The target is a helix-turn-helix family protein from Bacillaceae.

Target sequence: MISKRLSELRKKKKWPLQYIADQLNIAKSTYAGYESGYRQPSLEAVKELAQLFETSTDYLLGAADSPEKPDFHTIELTETAMLAHICFTIDGKPLTADDLNQMIAFIRVKREMDSTQPHHQ

Starting antibody Fv, with heavy (HC) and light (LC) chains each numbered sequentially: VH: QVQLVQSGAEVKKPGASVKVSCKAFGYTFTDYVIHWVRQAPGQGLEWVGWIELEEGGTKYAQKFQGRVTMTRDTSISTAYMELSRLRSDDTAVYYCARVDLDDEYNYLDVWGQGTMVTVSS VL: DIQMTQSPSSVSASVGDRVTIACRASQDNGSDLNWYQQRPGKAPQLLIYATDKLESGVPSRFSGSGSGTDFTLTINSLQPEDFATYYCQQRYNGRFTFGGGTKLEIK

Co-folded model of the target and the binder:
């Protein structure tokens, strides 16, 4: 998993093997071994590679399906795939899926009502 | 001058073990990975597994998992394959061959001469 | 795992013929494919790597091509020394898989 994902990320960036090895201060053969599966990167190397490729350690380790880091400054409540990894709470108690759906429906109705009213102030 | 030289032919009884050696000449041993490939009489090539020579990491074909052990001694540039609980269908020529760790194409560029292992009662 | 299917399993041809050997992978793994030649009683030898690159010392009458799941080895102007068995090979998920081989016989 990590071997294939590293190779895909490097080829998308069009980086030579030597460039990554230099950035990690390791031998080219060591990094090439990570991409080929002959060598396993340490947890620290995985962290450095995630930073270098601007991706998550979860993606490299196969725990996430997207190379993009989640953006928690903006959360789209109607995007079910993104929300599968987030637990919302009120007063320390988790929201159910039904709770969330009702909240969404309420806000959609409120927005519809607001858009038919002149906004002042 | 680059070559892989394997140990001599072996005749074994069912249930025994065999250990084949593969000694490297003319290149830096740990820059390569050693693969083991076998060929039963009149049959095609069958991949057994590989050993990465600096750290000793291995991967085995599923068929051989639990019966094969690959080791190396870097001080004498020698890789070993041990196959246990031998059966008559393990009769084959066993080859070692190398893959360059620095190369992304994963091909076996130099092969040993082969070691015939015969399993008969 | 990937399975590699070679066709034909054997072929008879005359000196000077053009011969094409096919290798099909069971799925596209994004990898190049390698070819090996094994003469009777000898160890296999690398012939073509990275789909289309000739190993040092291999005559230019050999060529490789293909992508995805379909790959070919072509021998132009077959010579008597080309009598051998040919194997394709790929790497997938850290494992090597060989095709079943194609035995080339000279008529």
């Amino acid at each position: 998993m990590i071997s294939k994902r590293l190779s895909e990320l490097r080829k998308k960036k069009k980086w030579p093997l030597q460039y990554i090895a230099d950035q990690l201060n390791i031998a080219k053969s060591t990094y090439a071994g990570y991409e080929s599966g002959y060598r396993q990167p340490s947890l620290e190397a995985v962290k450095e590679l995630a930073q270098l490729f601007e991706t998550s350690t979860d993606y490299l380790l196969g725990a996430a399906d997207s190379p993009e880091k989640p953006d928690f400054h903006t959360i789209e409540l109607t995007e079910t795939a993104m929300l599968a990894h987030i637990c919302f709470t009120i007063d320390g108690k988790p929201l159910t899926a039904d709770d969330l759906n009702q909240m969404i429906a309420f806000i959609r109705v409120k927005r519809e009502m607001d858009s038919t009213q002149p906004h002042h102030q | 001058q680059v070559q892989l030289v394997q140990s001599g032919a072996e005749v074994k009884k069912p249930g025994a073990s065999v250990k084949v050696s593969c000694k490297a000449f003319g290149y830096t041993f740990t820059d390569y990975v050693i693969h083991w490939v076998r060929q039963a009489p009149g049959q095609g090539l069958e991949w057994v597994g590989w050993i990465e020579l600096e750290e000793g990491g291995t991967k085995y074909a599923q068929k051989f998992q639990g019966r094969v052990t690959m080791t190396r001694d870097t001080s004498i540039s020698t890789a070993y394959m041990e196959l246990s609980r031998l059966r008559s269908d393990d009769t084959a020529v066993y080859y070692c061959a190398r893959v360059d760790l620095d190369d992304e194409y994963n091909y076996l560029d130099v092969w040993g001469q082969g070691t015939m292992v015969t399993v008969s009662s | 795992d990937i399975q590699m299917t070679q066709s034909p399993s054997s072929v008879s041809a005359s000196v000077g013929d053009r011969v094409t050997i096919a290798c099909r992978a069971s799925q596209d793994n994004g990898s190049d494919l390698n070819w090996y030649q094994q003469r009777p009683g000898k160890a296999p030898q690398l012939l073509i790597y990275a789909t289309d690159k000739l190993e040092s010392g291999v005559p230019s009458r050999f060529s490789g091509s293909g992508s995805g799941t379909d790959f070919t080895l072509t021998i132009n102007s077959l010579q008597p020394e080309d009598f051998a068995t040919y194997y394709c090979q790929q790497r997938y998920n850290g494992r090597f898989t060989f095709g079943g081989g194609t035995k080339l016989e000279i008529k």

All structures and changes in binding described here are computed predictions, and none has been checked by measurement.

## Trial 1: LC G30D

LC G30, in CDR-L1, makes no stable contact with the target. What does G30D do to predicted affinity?

Prediction: It leaves it about unchanged. The aspartate finds no steady partner either, which probably explains the tie. The starting design remains the current lead.

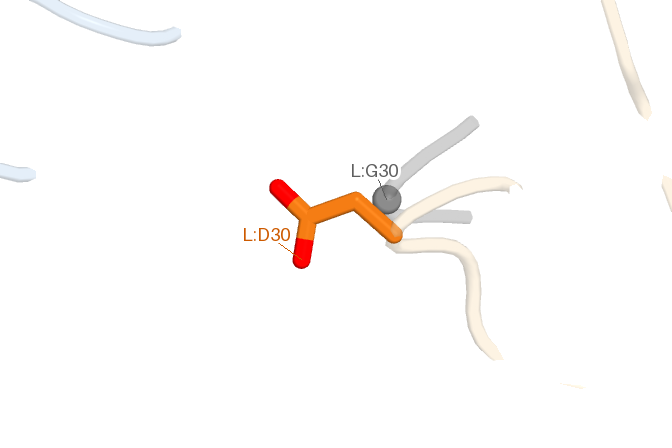
LC G30D has no target residue near enough to draw, in close-ups that show old side chains in gray, new ones in orange and target residues in blue. Throughout, dashed lines are the polar contacts of just the one model drawn; a bond that most other predictions lack is treated as absent in the text.

## Trial 2: HC W50I

HC W50, in CDR-H2, lies against target loop residues G37 and Y38. Is the W50I variant better, worse or tied?

Prediction: Worse. The variant cannot be placed reliably on the target, so its contacts are unknown. A small branched side chain may be a poor replacement for a broad ring beside target Y38.

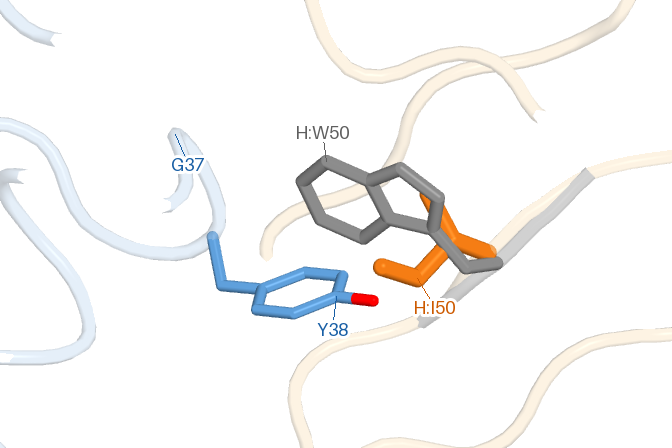
HC W50I is overlaid on the earlier design's pose, with target G37 and Y38.

## Trial 3: HC L101F

HC L101, in CDR-H3, touches target Y38. Is L101F expected to weaken binding?

Prediction: Yes, it is. No dependable binding geometry emerges to explain why, though the rigid, larger phenylalanine may not fit where leucine does.

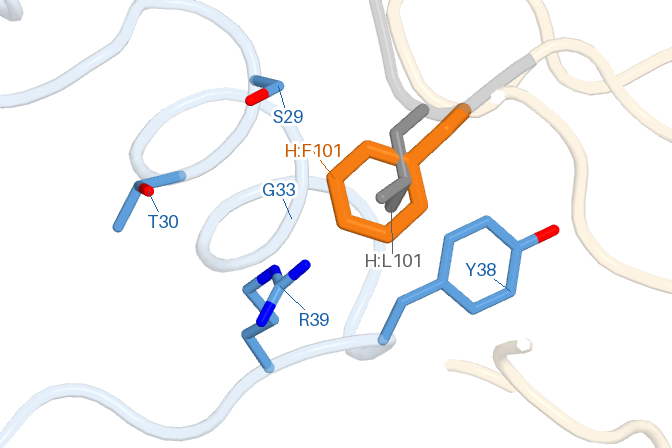
HC L101F is shown with target S29, T30, G33, Y38 and R39.

## Trial 4: HC W50Y

The indole of HC W50 covers target G37 and Y38. Does the modelled W50Y variant hold onto the target as well as the current lead?

Prediction: Yes, about as well, and the tryptophan stays. Tyrosine loses target G37 but still meets Y38, suggesting that an aromatic ring against Y38 is the more important feature.

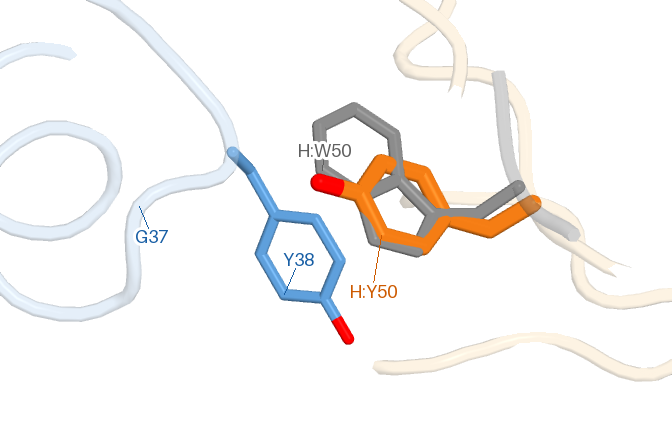
HC W50Y appears beside target G37 and Y38.

## Trial 5: HC D102A

HC D102, in CDR-H3, rests against S29 in a target helix and hydrogen bonds to its backbone. What does D102A do to computed affinity?

Prediction: It raises it greatly, and this variant becomes the current lead. Alanine still touches target S29 without the hydrogen bond, and HC N106 now lies against target Y38. Stripping water from a carboxylate is costly, and the lost bond may never have repaid that cost.

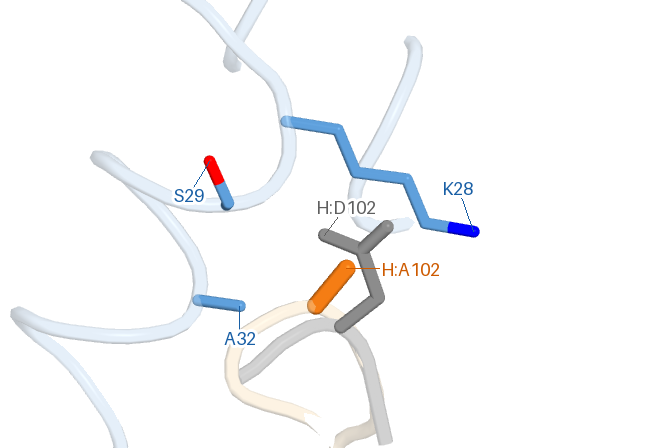
HC D102A is shown with target K28, S29 and A32.

## Trial 6: HC V99L

HC V99, in CDR-H3, is one of the side chains surrounding target Y38. Would you tag V99L as better, worse or a tie?

Prediction: Worse. Leucine still meets target Y38, and contacts appear elsewhere with target K28, S36 and R39. However, HC N106 loses its hydrogen bonds to target S36 and Y38, along with its packing against Y38. The extra carbon may crowd it out of position.

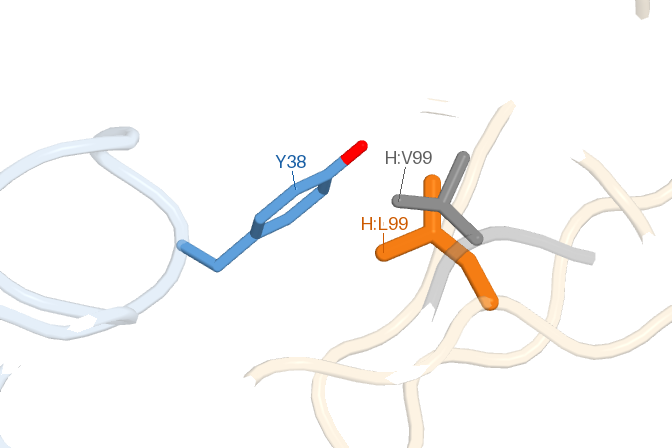
HC V99L appears beside target Y38.

## Trial 7: HC W50F

In the current lead, HC W50 still contacts target G37 and Y38. Does W50F weaken predicted binding?

Prediction: No, it strengthens it, and the substitution is kept. Phenylalanine retains target Y38. HC E55 gains a salt bridge to target R39, HC K59 a hydrogen bond to the target G37 backbone, and LC N93 one to target S3. Meanwhile HC E52 stops packing against target R39, and HC N106 loses its hydrogen bond to target Y38. A compact ring without tyrosine's hydroxyl may let the loops settle more favorably, although tyrosine was tested on an earlier design.

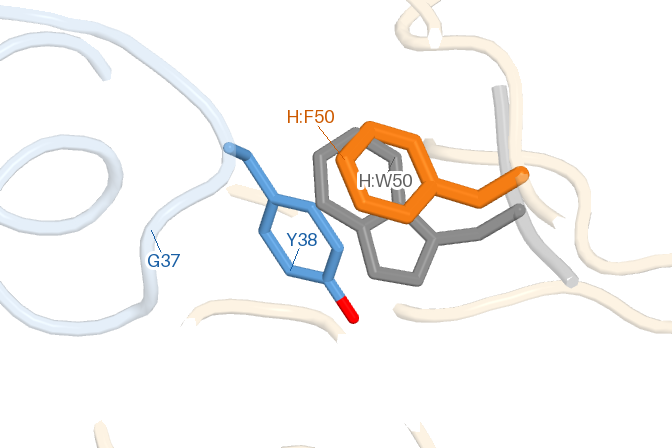
HC W50F is shown with target G37 and Y38.

## Trial 8: HC N106Y

HC N106, in CDR-H3, hydrogen bonds to target S36 and touches Y38. Is the N106Y variant expected to hold on as well as before?

Prediction: No, it holds on far less well. Tyrosine contacts both residues but drops the hydrogen bond. Despite some gains elsewhere, the salt bridges from HC E55 to target R39 and HC E104 to target R10 disappear. The bulky ring probably shifts the wider interface.

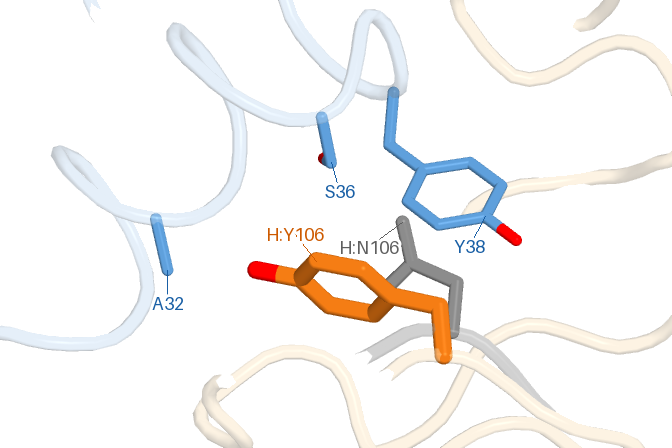
HC N106Y appears with target A32, S36 and Y38.

## Trial 9: HC F50N

HC F50 sets its ring against target Y38. How does F50N affect modelled affinity?

Prediction: It lowers it sharply. Asparagine still reaches target Y38, and HC E52 and HC N106 gain contacts with that residue, but HC V99 loses its own. A small polar amide likely cannot supply the nonpolar cover that a ring provides.

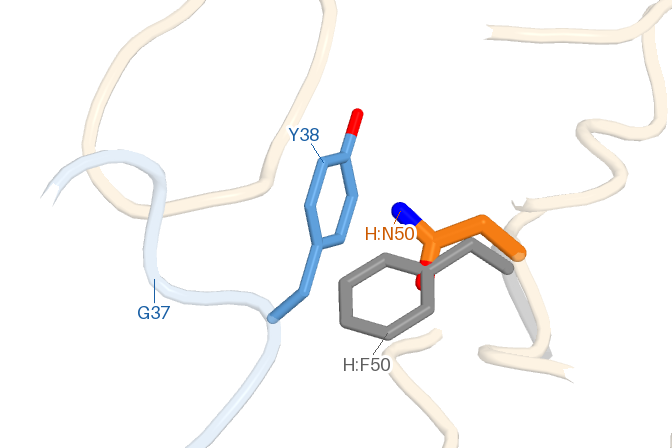
HC F50N is shown with target G37 and Y38.

## Trial 10: LC G94H

LC G94, in CDR-L3, shares a backbone-to-backbone hydrogen bond with target S36. Is G94H better, worse or a tie?

Prediction: Much worse. Histidine bonds to the target S36 backbone and touches target M1 and G37. Some HC contacts form, but HC E54 and HC E55 both lose their salt bridges to target R39. Adding a side chain at such a close approach may tilt the antibody.

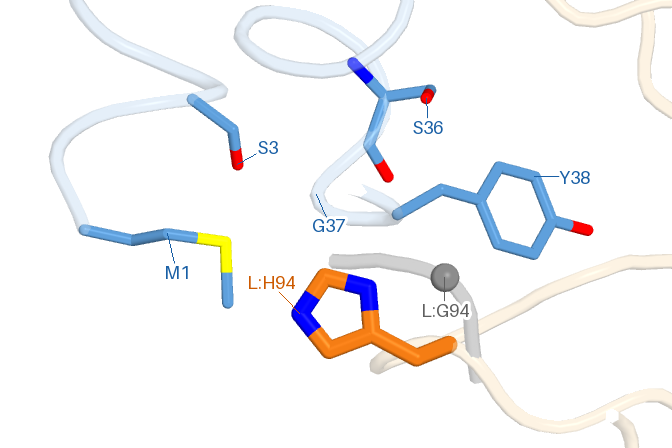
LC G94H appears with target M1, S3, S36, G37 and Y38.

## Trial 11: HC E55W

HC E55, in CDR-H2, lies along target R39 and forms a salt bridge with it. Does E55W weaken computed binding?

Prediction: No, binding looks about the same, and the glutamate stays. Tryptophan rests against target T30 and R39, so added packing plausibly offsets the lost charge pair.

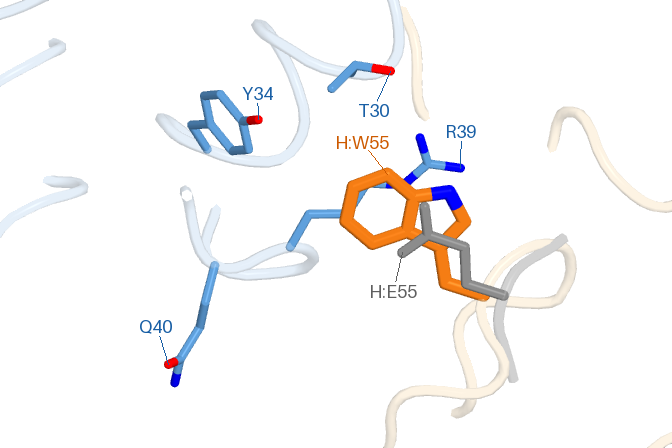
HC E55W is shown with target T30, Y34, R39 and Q40.

## Trial 12: HC K59N

HC K59, in CDR-H2, hydrogen bonds to the backbone of target G37. Does the K59N variant keep the same predicted grip?

Prediction: No, it holds on less well. Asparagine makes no lasting target contact, probably because it is too short to span the gap.

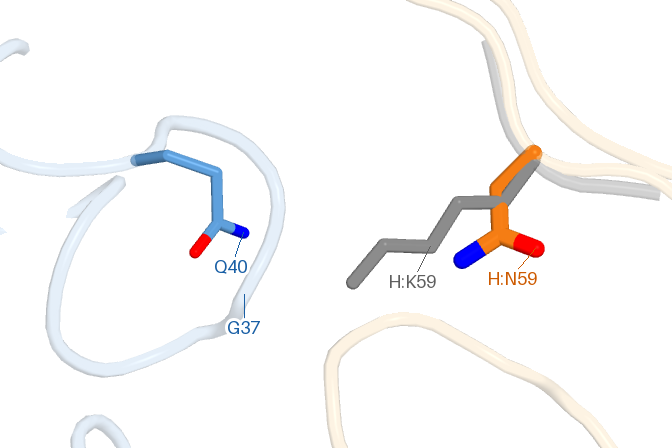
HC K59N appears with target G37 and Q40.

## Trial 13: HC A102Q

HC A102 sits against target S29. What is A102Q expected to do to affinity?

Prediction: It lowers it greatly. Glutamine still touches target S29, but HC N106 loses the packing against target Y38 that arrived with alanine. Since glutamine is neutral, size or polarity may matter here beyond charge alone.

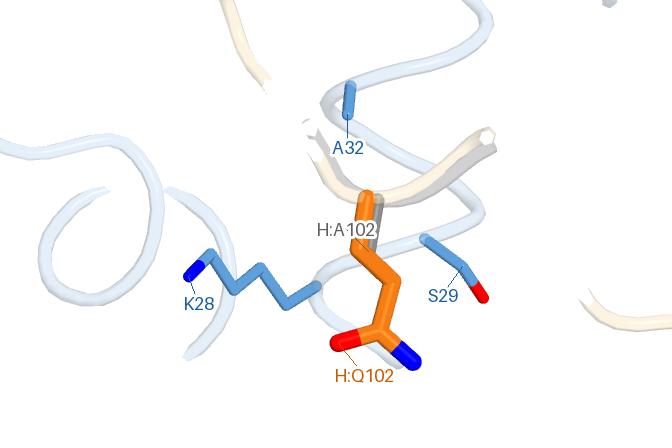
HC A102Q is shown with target K28, S29 and A32.

## Trial 14: HC A102W

HC A102 presents a methyl group to target S29. Which tag fits A102W: better, worse or tie?

Prediction: Worse, by a wide margin. There is no trustworthy pose to inspect, but with aspartate and glutamine also trailing alanine, space beside this helix seems limited.

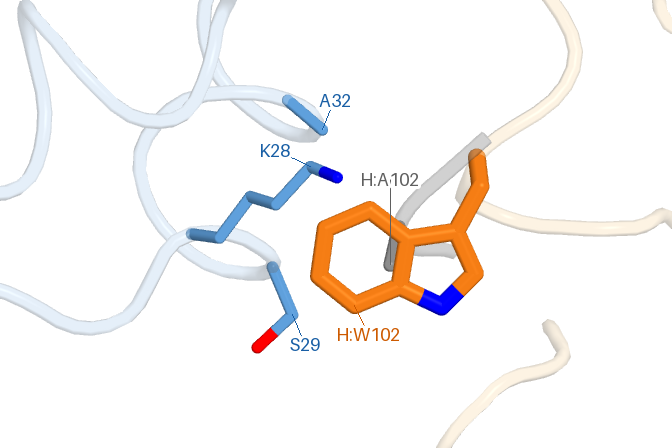
HC A102W appears with target K28, S29 and A32.

## Trial 15: LC G30D

LC G30 still has no steady target partner in the current lead, which carries HC D102A + HC W50F. Does G30D weaken modelled binding in this setting?

Prediction: Yes, it does. The aspartate now lies near negatively charged target E8, and the hydrogen bonds from HC K59 to target G37 and LC N93 to target S3 are lost. Repulsion is a likely cause. The earlier tie shows that a substitution's effect can depend on the rest of the design.

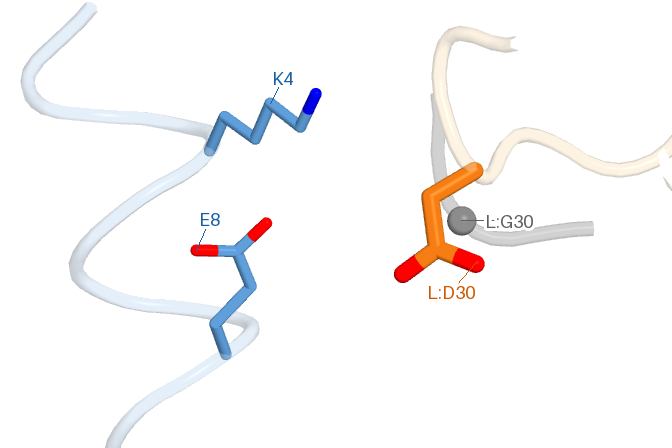
LC G30D is shown with target K4 and E8.

## Trial 16: HC E52D

HC E52, in CDR-H2, forms a salt bridge with target R39. Is the E52D variant predicted to hold the target as well as before?

Prediction: Yes, and even better, so it becomes the current lead. Aspartate keeps the same salt bridge, and the contacts do not explain the gain. A shorter side chain may give up less freedom on binding.

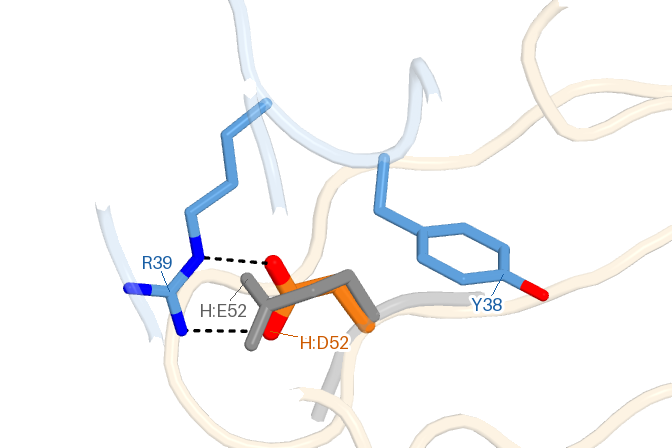
HC E52D appears with target Y38 and R39.

## Trial 17: HC L101P

HC L101 now touches both target S29 and Y38. What does L101P do to predicted affinity?

Prediction: It lowers it steeply. Proline keeps target Y38 but loses S29. HC N106 also loses its hydrogen bond to target S36, although LC R91 gains packing there. Proline's constrained backbone may reshape CDR-H3.

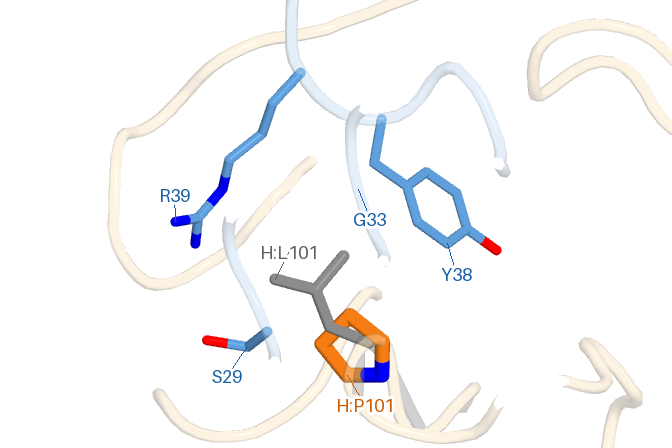
HC L101P is shown with target S29, G33, Y38 and R39.

## The resulting design

The best design carries HC W50F + HC E52D + HC D102A and is predicted to bind far better than the start, with moderate confidence in the modelled interface.

Final sequence: VH: QVQLVQSGAEVKKPGASVKVSCKAFGYTFTDYVIHWVRQAPGQGLEWVGFIDLEEGGTKYAQKFQGRVTMTRDTSISTAYMELSRLRSDDTAVYYCARVDLADEYNYLDVWGQGTMVTVSS VL: DIQMTQSPSSVSASVGDRVTIACRASQDNGSDLNWYQQRPGKAPQLLIYATDKLESGVPSRFSGSGSGTDFTLTINSLQPEDFATYYCQQRYNGRFTFGGGTKLEIK

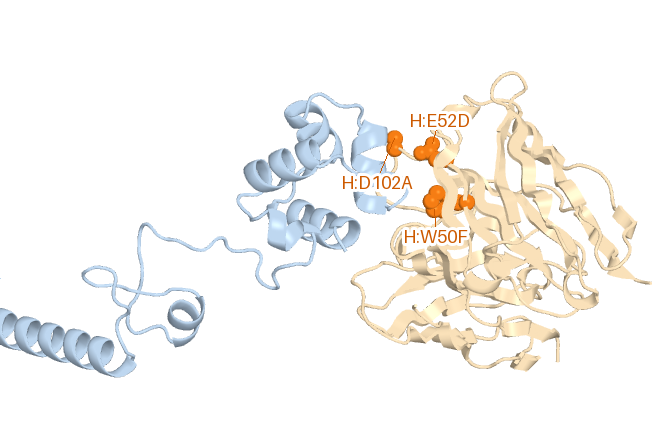
The whole complex shows the target in pale blue and the binder in pale orange, with side chains that differ from the start as orange spheres.

The predictions favor a binder built around target S36 and the loop that follows, G37 to R39. Target Y38 is surrounded by HC V33, H35, F50, V99, L101 and N106, with HC H35 supplying a hydrogen bond. HC 50 does best with an aromatic ring, preferably phenylalanine. Target R39 pairs with acidic HC D52, E54 and E55, though tryptophan is tolerated at HC 55. Beside target S29, small, nonpolar alanine is the best residue tried at HC 102.

They also favor keeping the surrounding polar links: HC N106, LC R91 and the LC G94 backbone to target S36, HC K59 to target G37, LC N93 to target S3, and HC E104 to target R10. They disfavor extra bulk at HC 99, 101, 102 and 106 or LC 94, proline at HC 101, loss of the ring at HC 50, a shorter reach at HC 59, and negative charge near target E8.